Side-chain changes in a minibinder against an RnlA/LsoA-family protein from Pelistega suis

A phenylalanine on a strand, among lysine-bearing loops and helices, marked the binding site on the target, a Pelistega suis protein containing a bacterial toxin RNase RnlA/LsoA DBD domain. All structures and effects described here were computed, with a prediction rather than an assay deciding each outcome.

Target sequence: MAGYTQFIPAFEMVKAYGFAYKTHIEISEIDGIIGSLNLPVNYPNAAVTLLKQAALSLRTLEKSSNSEFDYTHYVHPAYRALEGHIKFLFEQMGYHIDELSVGGNHFDKDKGTSVFFLKTKKLKEHGLAARLTSGYNLYCANRHKASHFGEILGEIDTTLLIESPEDAKHRIKEVFEEIKF

Starting binder, 92 residues: QNYDIDYSKEGLKYLMQKVKYILKNNPNLTPKQRKELRQLFFLLKRMYKYYFGDDDDDVDFKLDDGIDEDDFDDGDFNYNTMRRYVRWLFRQ

Predicted structure:
């Protein structure tokens, strides 16, 4: 409690810490963020729940002054929602993606870049192809970094840490912009 | 917004031509921008060949600076980089 040394009674300090994530973030703020995404009425309920959790994480980061060592846990719900989004897009295109996949068998990686593109003509010609491709690329670029310990290469390991709240906020907003209809 | 790329024959040709024009005619490109625009050009060329094959001989997919696509190394050019430059190109 050293960060609250001025005139705050103990129960208010607990309230500030315990309720800052609950009482300072109104449900209407979360509903507003989700509403701005214009999600289709048949969007998966689990993906909506994950987006709400990501919105809560975003508002928490915007209101908190606490320092943390790794902010990855704030972004994880957003990337899970993005996976659901990709599967939703495939379903709208007439393709089912099982729980062990994100549809990677429909993409090839460009040999000279880190860009993935659709390999089947039928999918490429669909009106949602660009949206699907964008979502898949965003997911691939960031999923690995957010979920796995890296390699140890001499004195440097390659583990991605999200060491700033600004980076975490940026990543969450990036997913929202990707998912927005 | 997020869906600026037209993956049709005409769409990819247009983007390649626009990148080529900017590389030739914009004197204010930084070395990094010039490198990334060249990478974009060759990405678009590889996409065009992948989707439509090599049978279309009426499209000139070479840059006029004498540097072939194999003269670049880059593992950092990703989809986000591509999207930034495509959007930037539409503002030009």
């Amino acid at each position: 409690m050293a960060g609250y040394t001025q005139f705050i009674p103990a129960f208010e300090m607990v309230k500030a810490y315990g309720f800052a994530y609950k009482t300072h973030i109104e449900i209407s703020e979360i509903d507003g963020i989700i509403g701005s995404l214009n999600l289709p009425v048949n969007y998966p309920n689990a993906a909506v729940t994950l987006l709400k959790q990501a919105a809560l994480s975003l508002r928490t980061l915007e209101k908190s002054s606490n320092s943390e060592f790794d902010y990855t846990h704030y972004v994880h719900p957003a990337y899970r929602a993005l996976e659901g989004h990709i599967k939703f897009l495939f379903e709208q295109m007439g393709y089912h993606i099982d729980e062990l996949s994100v549809g990677g068998n429909h993409f090839d990686k460009d040999k000279g870049t880190s860009v993935f593109f659709l390999k089947t003509k039928k999918l490429k010609e669909h009106g949602l192809a660009a949206r699907l491709t964008s979502g898949y690329n965003l997911y691939c670029a960031n999923r690995h970094k957010a979920s796995h310990f890296g390699e140890i290469l001499g004195e440097i390991d390659t583990t991605l840490l999200i060491e700033s709240p600004e980076d975490a906020k940026h990543r969450i907003k990036e997913v929202f912009e990707e998912i927005k209809f | 917004q997020n869906y600026d790329i037209d993956y049709s024959k005409e769409g990819l040709k247009y983007l390649m031509q626009k990148v080529k024009y900017i590389l030739k005619n914009n004197p204010n490109l930084t070395p990094k921008q010039r490198k990334e625009l060249r990478q974009l050009f060759f990405l678009l060329k590889r996409m065009y060949k992948y989707y439509f094959g090599d049978d279309d001989d009426d499209v000139d997919f070479k840059l006029d600076d004498g540097i072939d696509e194999d003269d670049f190394d880059d593992g950092d050019f990703n989809y986000n980089t591509m999207r930034r430059y495509v959007r930037w190109l539409f503002r030009q």

Each design was made from, and compared with, the best binder up to that point, called the baseline.

Design 1. Phe77→Ile changed a binder loop residue that lay against target Thr113 and Val115 and was hydrogen-bonded, backbone to backbone, with Ser114. With isoleucine in place, the target was predicted to be engaged far worse than by the baseline. No reliable complex emerged. Isoleucine is also hydrophobic, so the size and flat shape of the ring probably mattered.

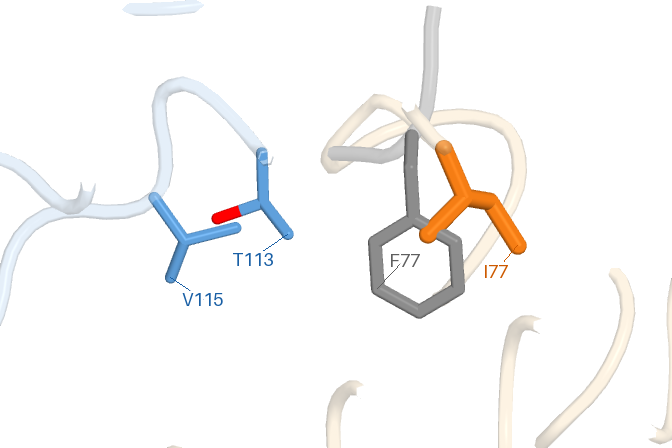
Phe77→Ile beside target Thr113 and Val115, with the old side chain gray, the new one orange and target residues blue. These views use one predicted model apiece and draw its polar contacts as dashes; the discussion ignores those that don't recur across predictions.

Design 2. Gly75→Thr and Tyr79→Gln were made together. Loop residue Gly75 only grazed target Ser114, while Tyr79, in the binder's third helix, rested on Thr133, Ser134 and Asn137. Introduced into the binder, the pair gave a severely compromised predicted affinity, and the binding mode became uncertain. Threonine may have restricted the loop, or glutamine may have covered the target helix poorly; the effects could not be separated.

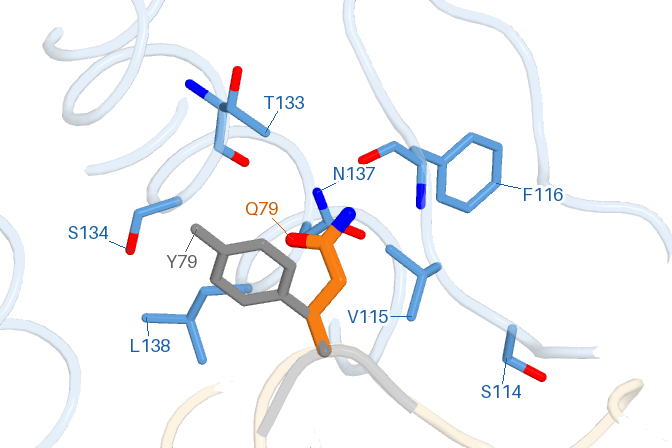
Tyr79→Gln, overlaid on the earlier pose, near target Thr133, Ser134 and Asn137.

Design 3. Asn78→Gln lengthened a loop side chain that had only marginal contact with target Ser114 and Val115. Binding was evaluated computationally, and the change hurt it badly, leaving no dependable pose. Such faint contacts did not explain the loss, although asparagine may have helped shape the turn into the third helix.

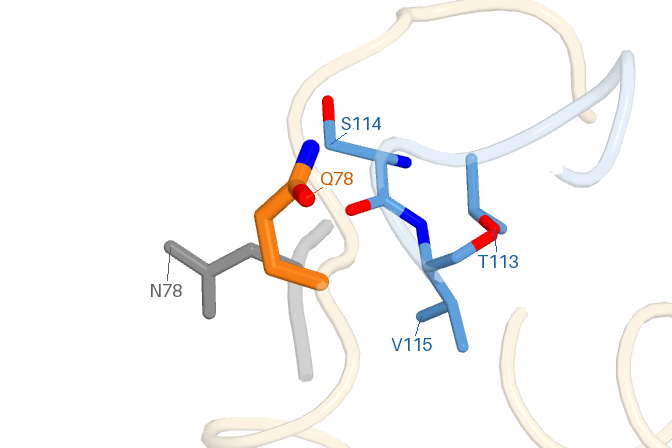
Asn78→Gln, overlaid on the earlier pose, with target Thr113, Ser114 and Val115.

Design 4. Arg46→His was combined with Phe77→Ser. Arg46, in the binder's second helix, lay against target Asp110 and Lys111 and formed a salt bridge with Asp110; Phe77 covered Thr113 and Val115. Once both changes were introduced, the modelled interaction weakened sharply, and the binder could not be placed with confidence. Losing the ring might have sufficed, given design 1, so the effect of the shorter, largely neutral histidine remained unknown.

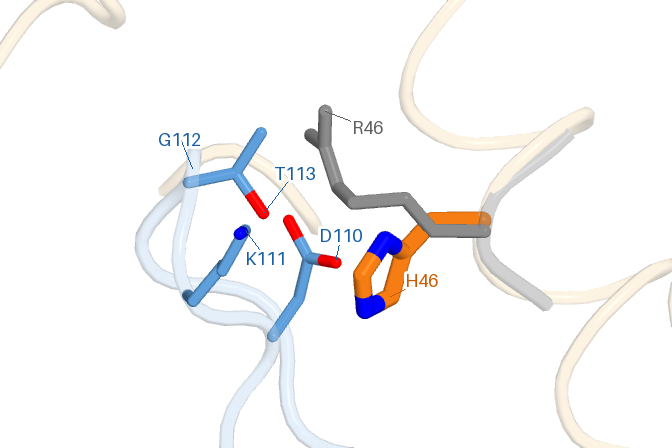
Arg46→His, overlaid on the earlier pose, facing target Asp110 to Thr113.

Design 5. Tyr7→Glu put an acid in the binder's N-terminal loop, where the tyrosine leaned on target Ala130. The variant was predicted to bind the target far worse and had no trustworthy pose. A flexible, charged side chain was probably a poor substitute for a ring beside the alanine methyl group.

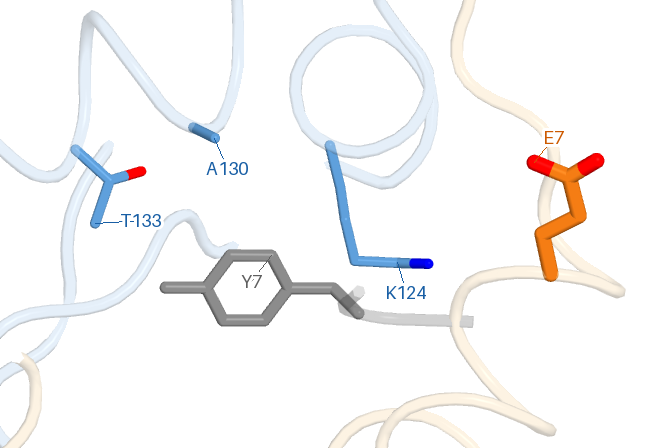
Tyr7→Glu, overlaid on the earlier pose, with target Lys124, Ala130 and Thr133.

Design 6. Tyr7→Asn replaced the same ring, next to target Ala130, with a neutral amide. Predicted affinity following this change turned out much lower, again without a well-defined complex. Because a neutral residue fared like the acid, loss of the ring was a likelier cause than charge.

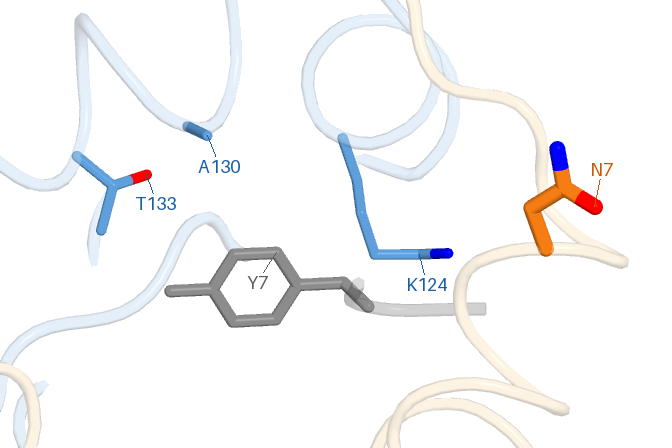
Tyr7→Asn, overlaid on the earlier pose, with target Lys124, Ala130 and Thr133.

Design 7. Asp73→Tyr changed a residue in the binder's acidic loop that had no lasting contact with the target. With tyrosine in place, the target was predicted to be engaged better than by the baseline. The ring settled on target Gly112 and Thr113, binder Asp74 gained a backbone-to-backbone hydrogen bond with Gly112, and binder Gln1 gained a hydrogen bond to Arg131. Glycine leaves its backbone exposed, which may have let the ring lie flat and draw the two loops together. This design became the baseline.

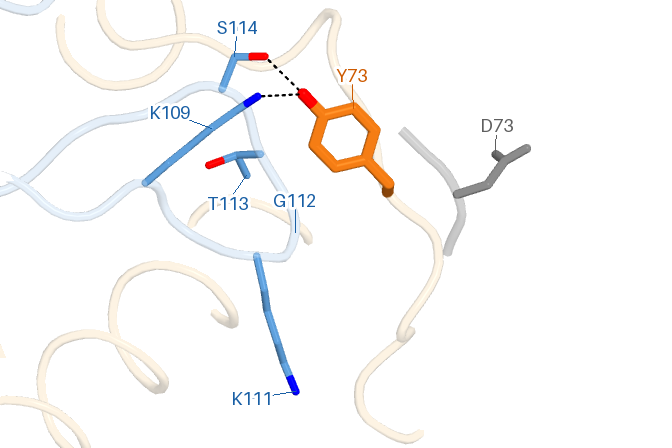
Asp73→Tyr, with the earlier binder overlaid on the new pose, near target Lys111, Gly112 and Thr113.

Design 8. Tyr3→Phe was paired with Phe90→Leu. Tyr3, in the N-terminal loop, sat against target Ala130 and Arg131, whereas Phe90, in the third helix, had no regular target partner. Introduced together, the changes gave a predicted affinity that was essentially conserved. Neither new residue held a contact, binder Met82 now met target Val115, and the Gln1 bond to Arg131 disappeared. The Tyr3 contacts seemed dispensable, unless the gain offset their loss. Neither change was retained.

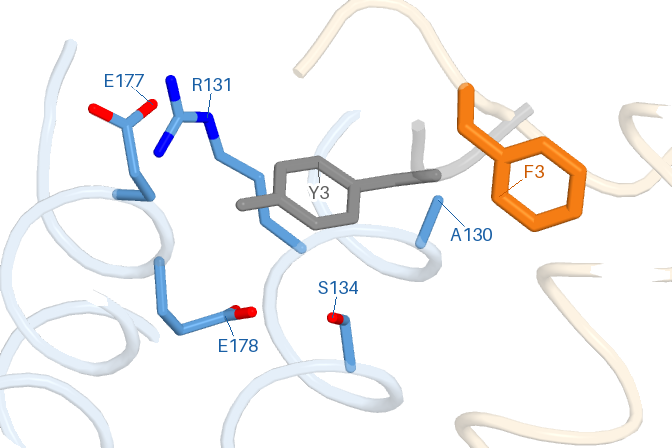
Tyr3→Phe near target Ala130, Arg131 and Ser134.

Design 9. Asn80→Thr changed a residue of the third helix that was hydrogen-bonded to target Glu174. In the prediction, the change neither helped nor hurt binding appreciably. Threonine made no consistent contact, and the Gln1 bond to Arg131 was again absent. Both bonds probably added little, as is common when water competes for polar groups. The baseline was kept.

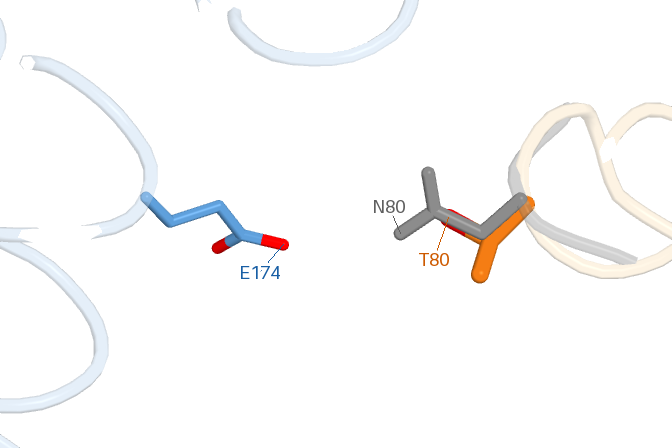
Asn80→Thr opposite target Glu174.

Design 10. Arg46→Asn removed the side chain that was salt-bridged to target Asp110 and lay against Lys111. Once it was introduced, the predicted interaction weakened, though less severely than in design 4. Asparagine still hydrogen-bonded to Asp110. Binder Gln39 gained contact with Thr113 and a hydrogen bond to the Gly112 backbone, while Gln1 lost its bond to Arg131. A short neutral amide apparently could not replace the charge and reach of arginine, and the change was dropped.

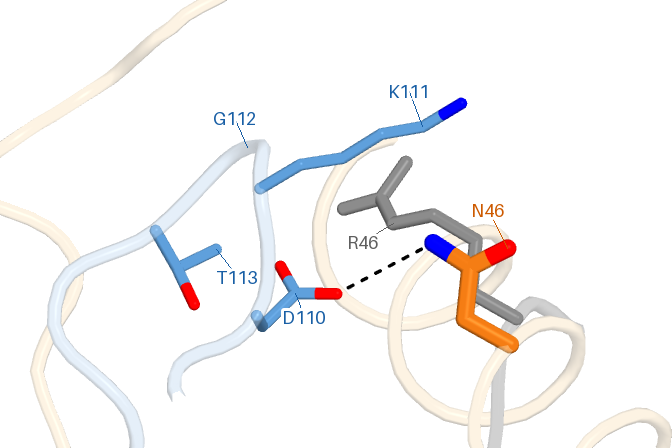
Arg46→Asn facing target Asp110 to Thr113.

Design 11. Tyr51→Asp changed a residue of the second helix that hydrogen-bonded to the backbone of target Leu118 and pressed against Lys124. The variant was expected to bind the target far worse, and no credible pose was found. Aspartate was probably too short to reach the strand and offered little surface for packing.

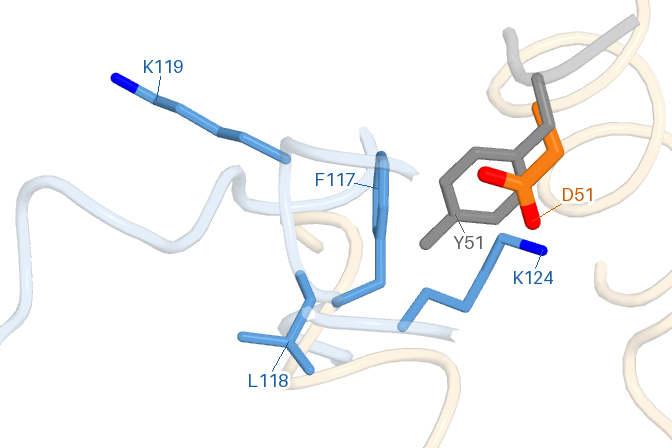
Tyr51→Asp, overlaid on the earlier pose, with target Phe117, Leu118, Lys119 and Lys124.

Design 12. Tyr7→Ser changed the loop tyrosine, which in this baseline rested on target Lys124 and hydrogen-bonded to it through its own backbone. Computed affinity following the change turned out far lower, with no reliable placement. Serine retained a backbone and a hydroxyl, so the missing ring was again the likely cause, as with glutamate and asparagine.

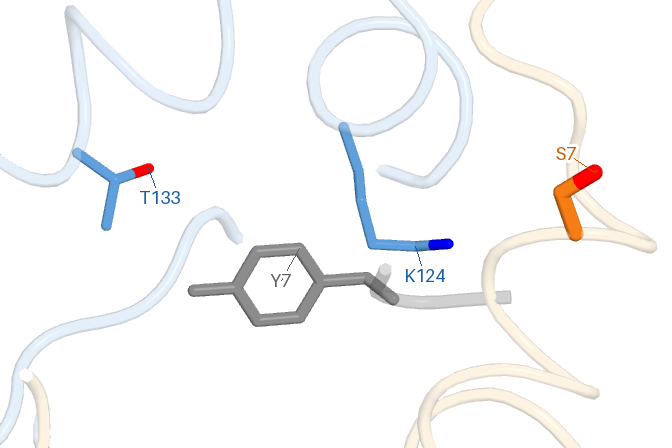
Tyr7→Ser, overlaid on the earlier pose, near target Lys124 and Thr133.

Design 13. Tyr51→Glu placed a longer acid at the position that contacted target Lys124 and the Leu118 backbone. With glutamate in place, the target was predicted to be engaged far worse than by the baseline, and the pose was unresolved. Nearby lysines thus rescued neither acid. The site probably needed the ring and a hydrogen-bond donor, and a carboxylate supplies neither.

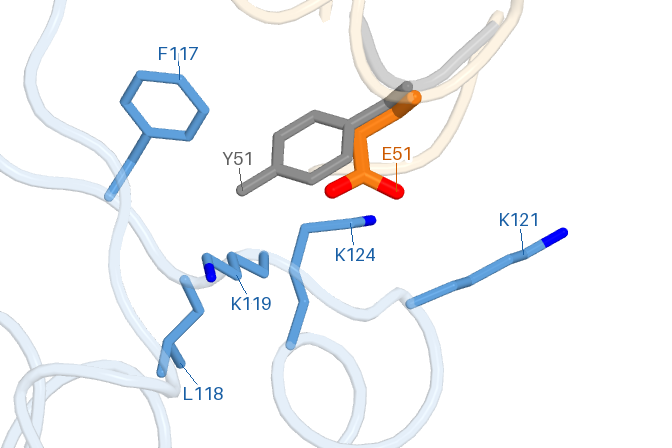
Tyr51→Glu, overlaid on the earlier pose, with target Phe117, Leu118, Lys119, Lys121 and Lys124.

Design 14. Tyr50→His changed a residue of the second helix that hydrogen-bonded to target Asp108 and lay across Phe117 and Lys119. Introduced into the binder, histidine gave an improved predicted affinity. It stayed on Phe117 and exchanged the Asp108 bond for one to the Lys119 backbone. Binder Tyr51 gained contact with Lys121, and Phe52 with Lys124, while Gln1 lost its bond to Arg131. The smaller ring may have let the helix sit closer to the target. This design became the baseline.

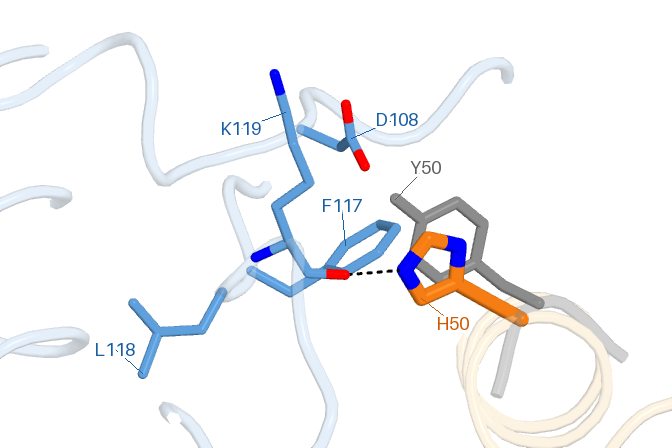
Tyr50→His among target Asp108, Phe117, Leu118 and Lys119.

Design 15. Phe52→Tyr was combined with Asp70→Lys. Phe52, in the second helix, lay against target Lys121 and Lys124; loop residue Asp70 had no stable target contact. Binding was modelled for the pair, which helped it. Tyr52 kept both lysine contacts and added a hydrogen bond to Lys124, Lys70 remained unengaged, and binder Tyr73 lost contact with Thr113. The new hydroxyl was a plausible cause, but reduced charge repulsion within the acidic loop could also have contributed, and neither change was tested alone. Both entered the baseline.

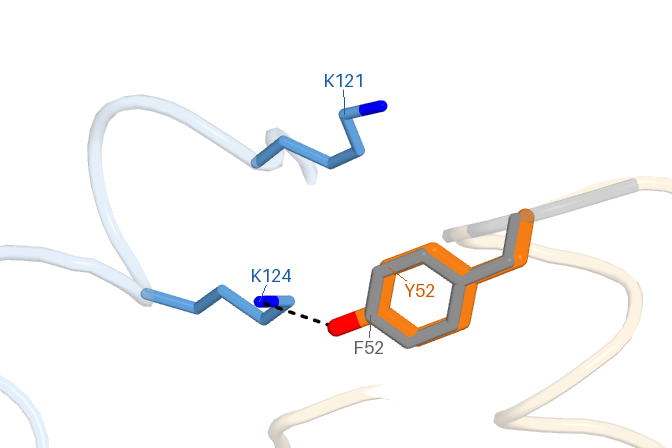
Phe52→Tyr beside target Lys121 and Lys124.

Design 16. Met47→Pro changed a residue of the second helix that rested on target Phe117. Once proline was introduced, the predicted interaction weakened greatly, and no convincing complex remained. Proline lacks the amide hydrogen needed within a helix, so it probably distorted this segment as well as removing the methionine contact.

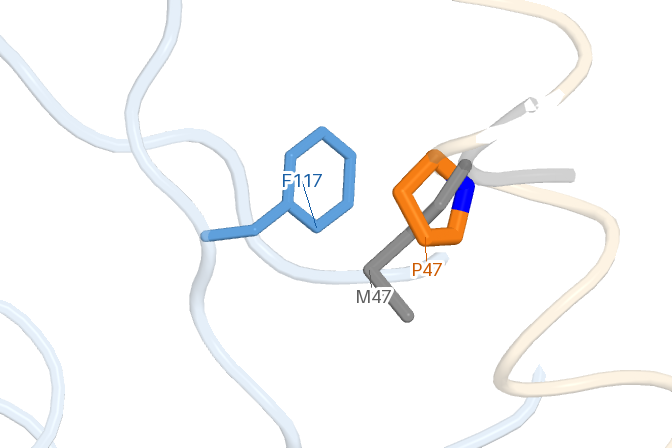
Met47→Pro, overlaid on the earlier pose, next to target Phe117.

Design 15 was the best overall, carrying Tyr50→His, Phe52→Tyr, Asp70→Lys and Asp73→Tyr. It was predicted to bind far better than the starting binder, with a confidently modelled interface.

Final binder: QNYDIDYSKEGLKYLMQKVKYILKNNPNLTPKQRKELRQLFFLLKRMYKHYYGDDDDDVDFKLDDGIDEKDFYDGDFNYNTMRRYVRWLFRQ

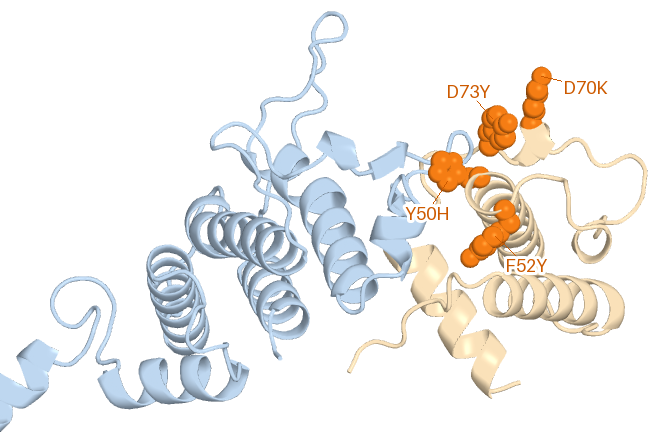
The final complex, with the target pale blue, the binder pale orange and side chains that differ from the start as orange spheres.

Overall, the predictions favored a binder whose second helix covered target Phe117 with Met47, His50 and Tyr51, the last two also hydrogen-bonding to the target backbone. Target Lys121 and Lys124 suited aromatic partners, with tyrosines at binder positions 7, 51 and 52, and Asp110 was best met by the long, positive Arg46. The target stretch from Gly112 to Val115 favored rings at positions 73 and 77, supported by backbone hydrogen bonds. Tyr79 on the target helix and Gly75 were worth keeping, although tested only together, as was Asn78. Positions 3, 80 and 90 appeared tolerant. The predictions disfavored small polar or acidic replacements for Tyr7, acids at 51, a neutral residue at 46, loss of the Phe77 ring and proline within the second helix.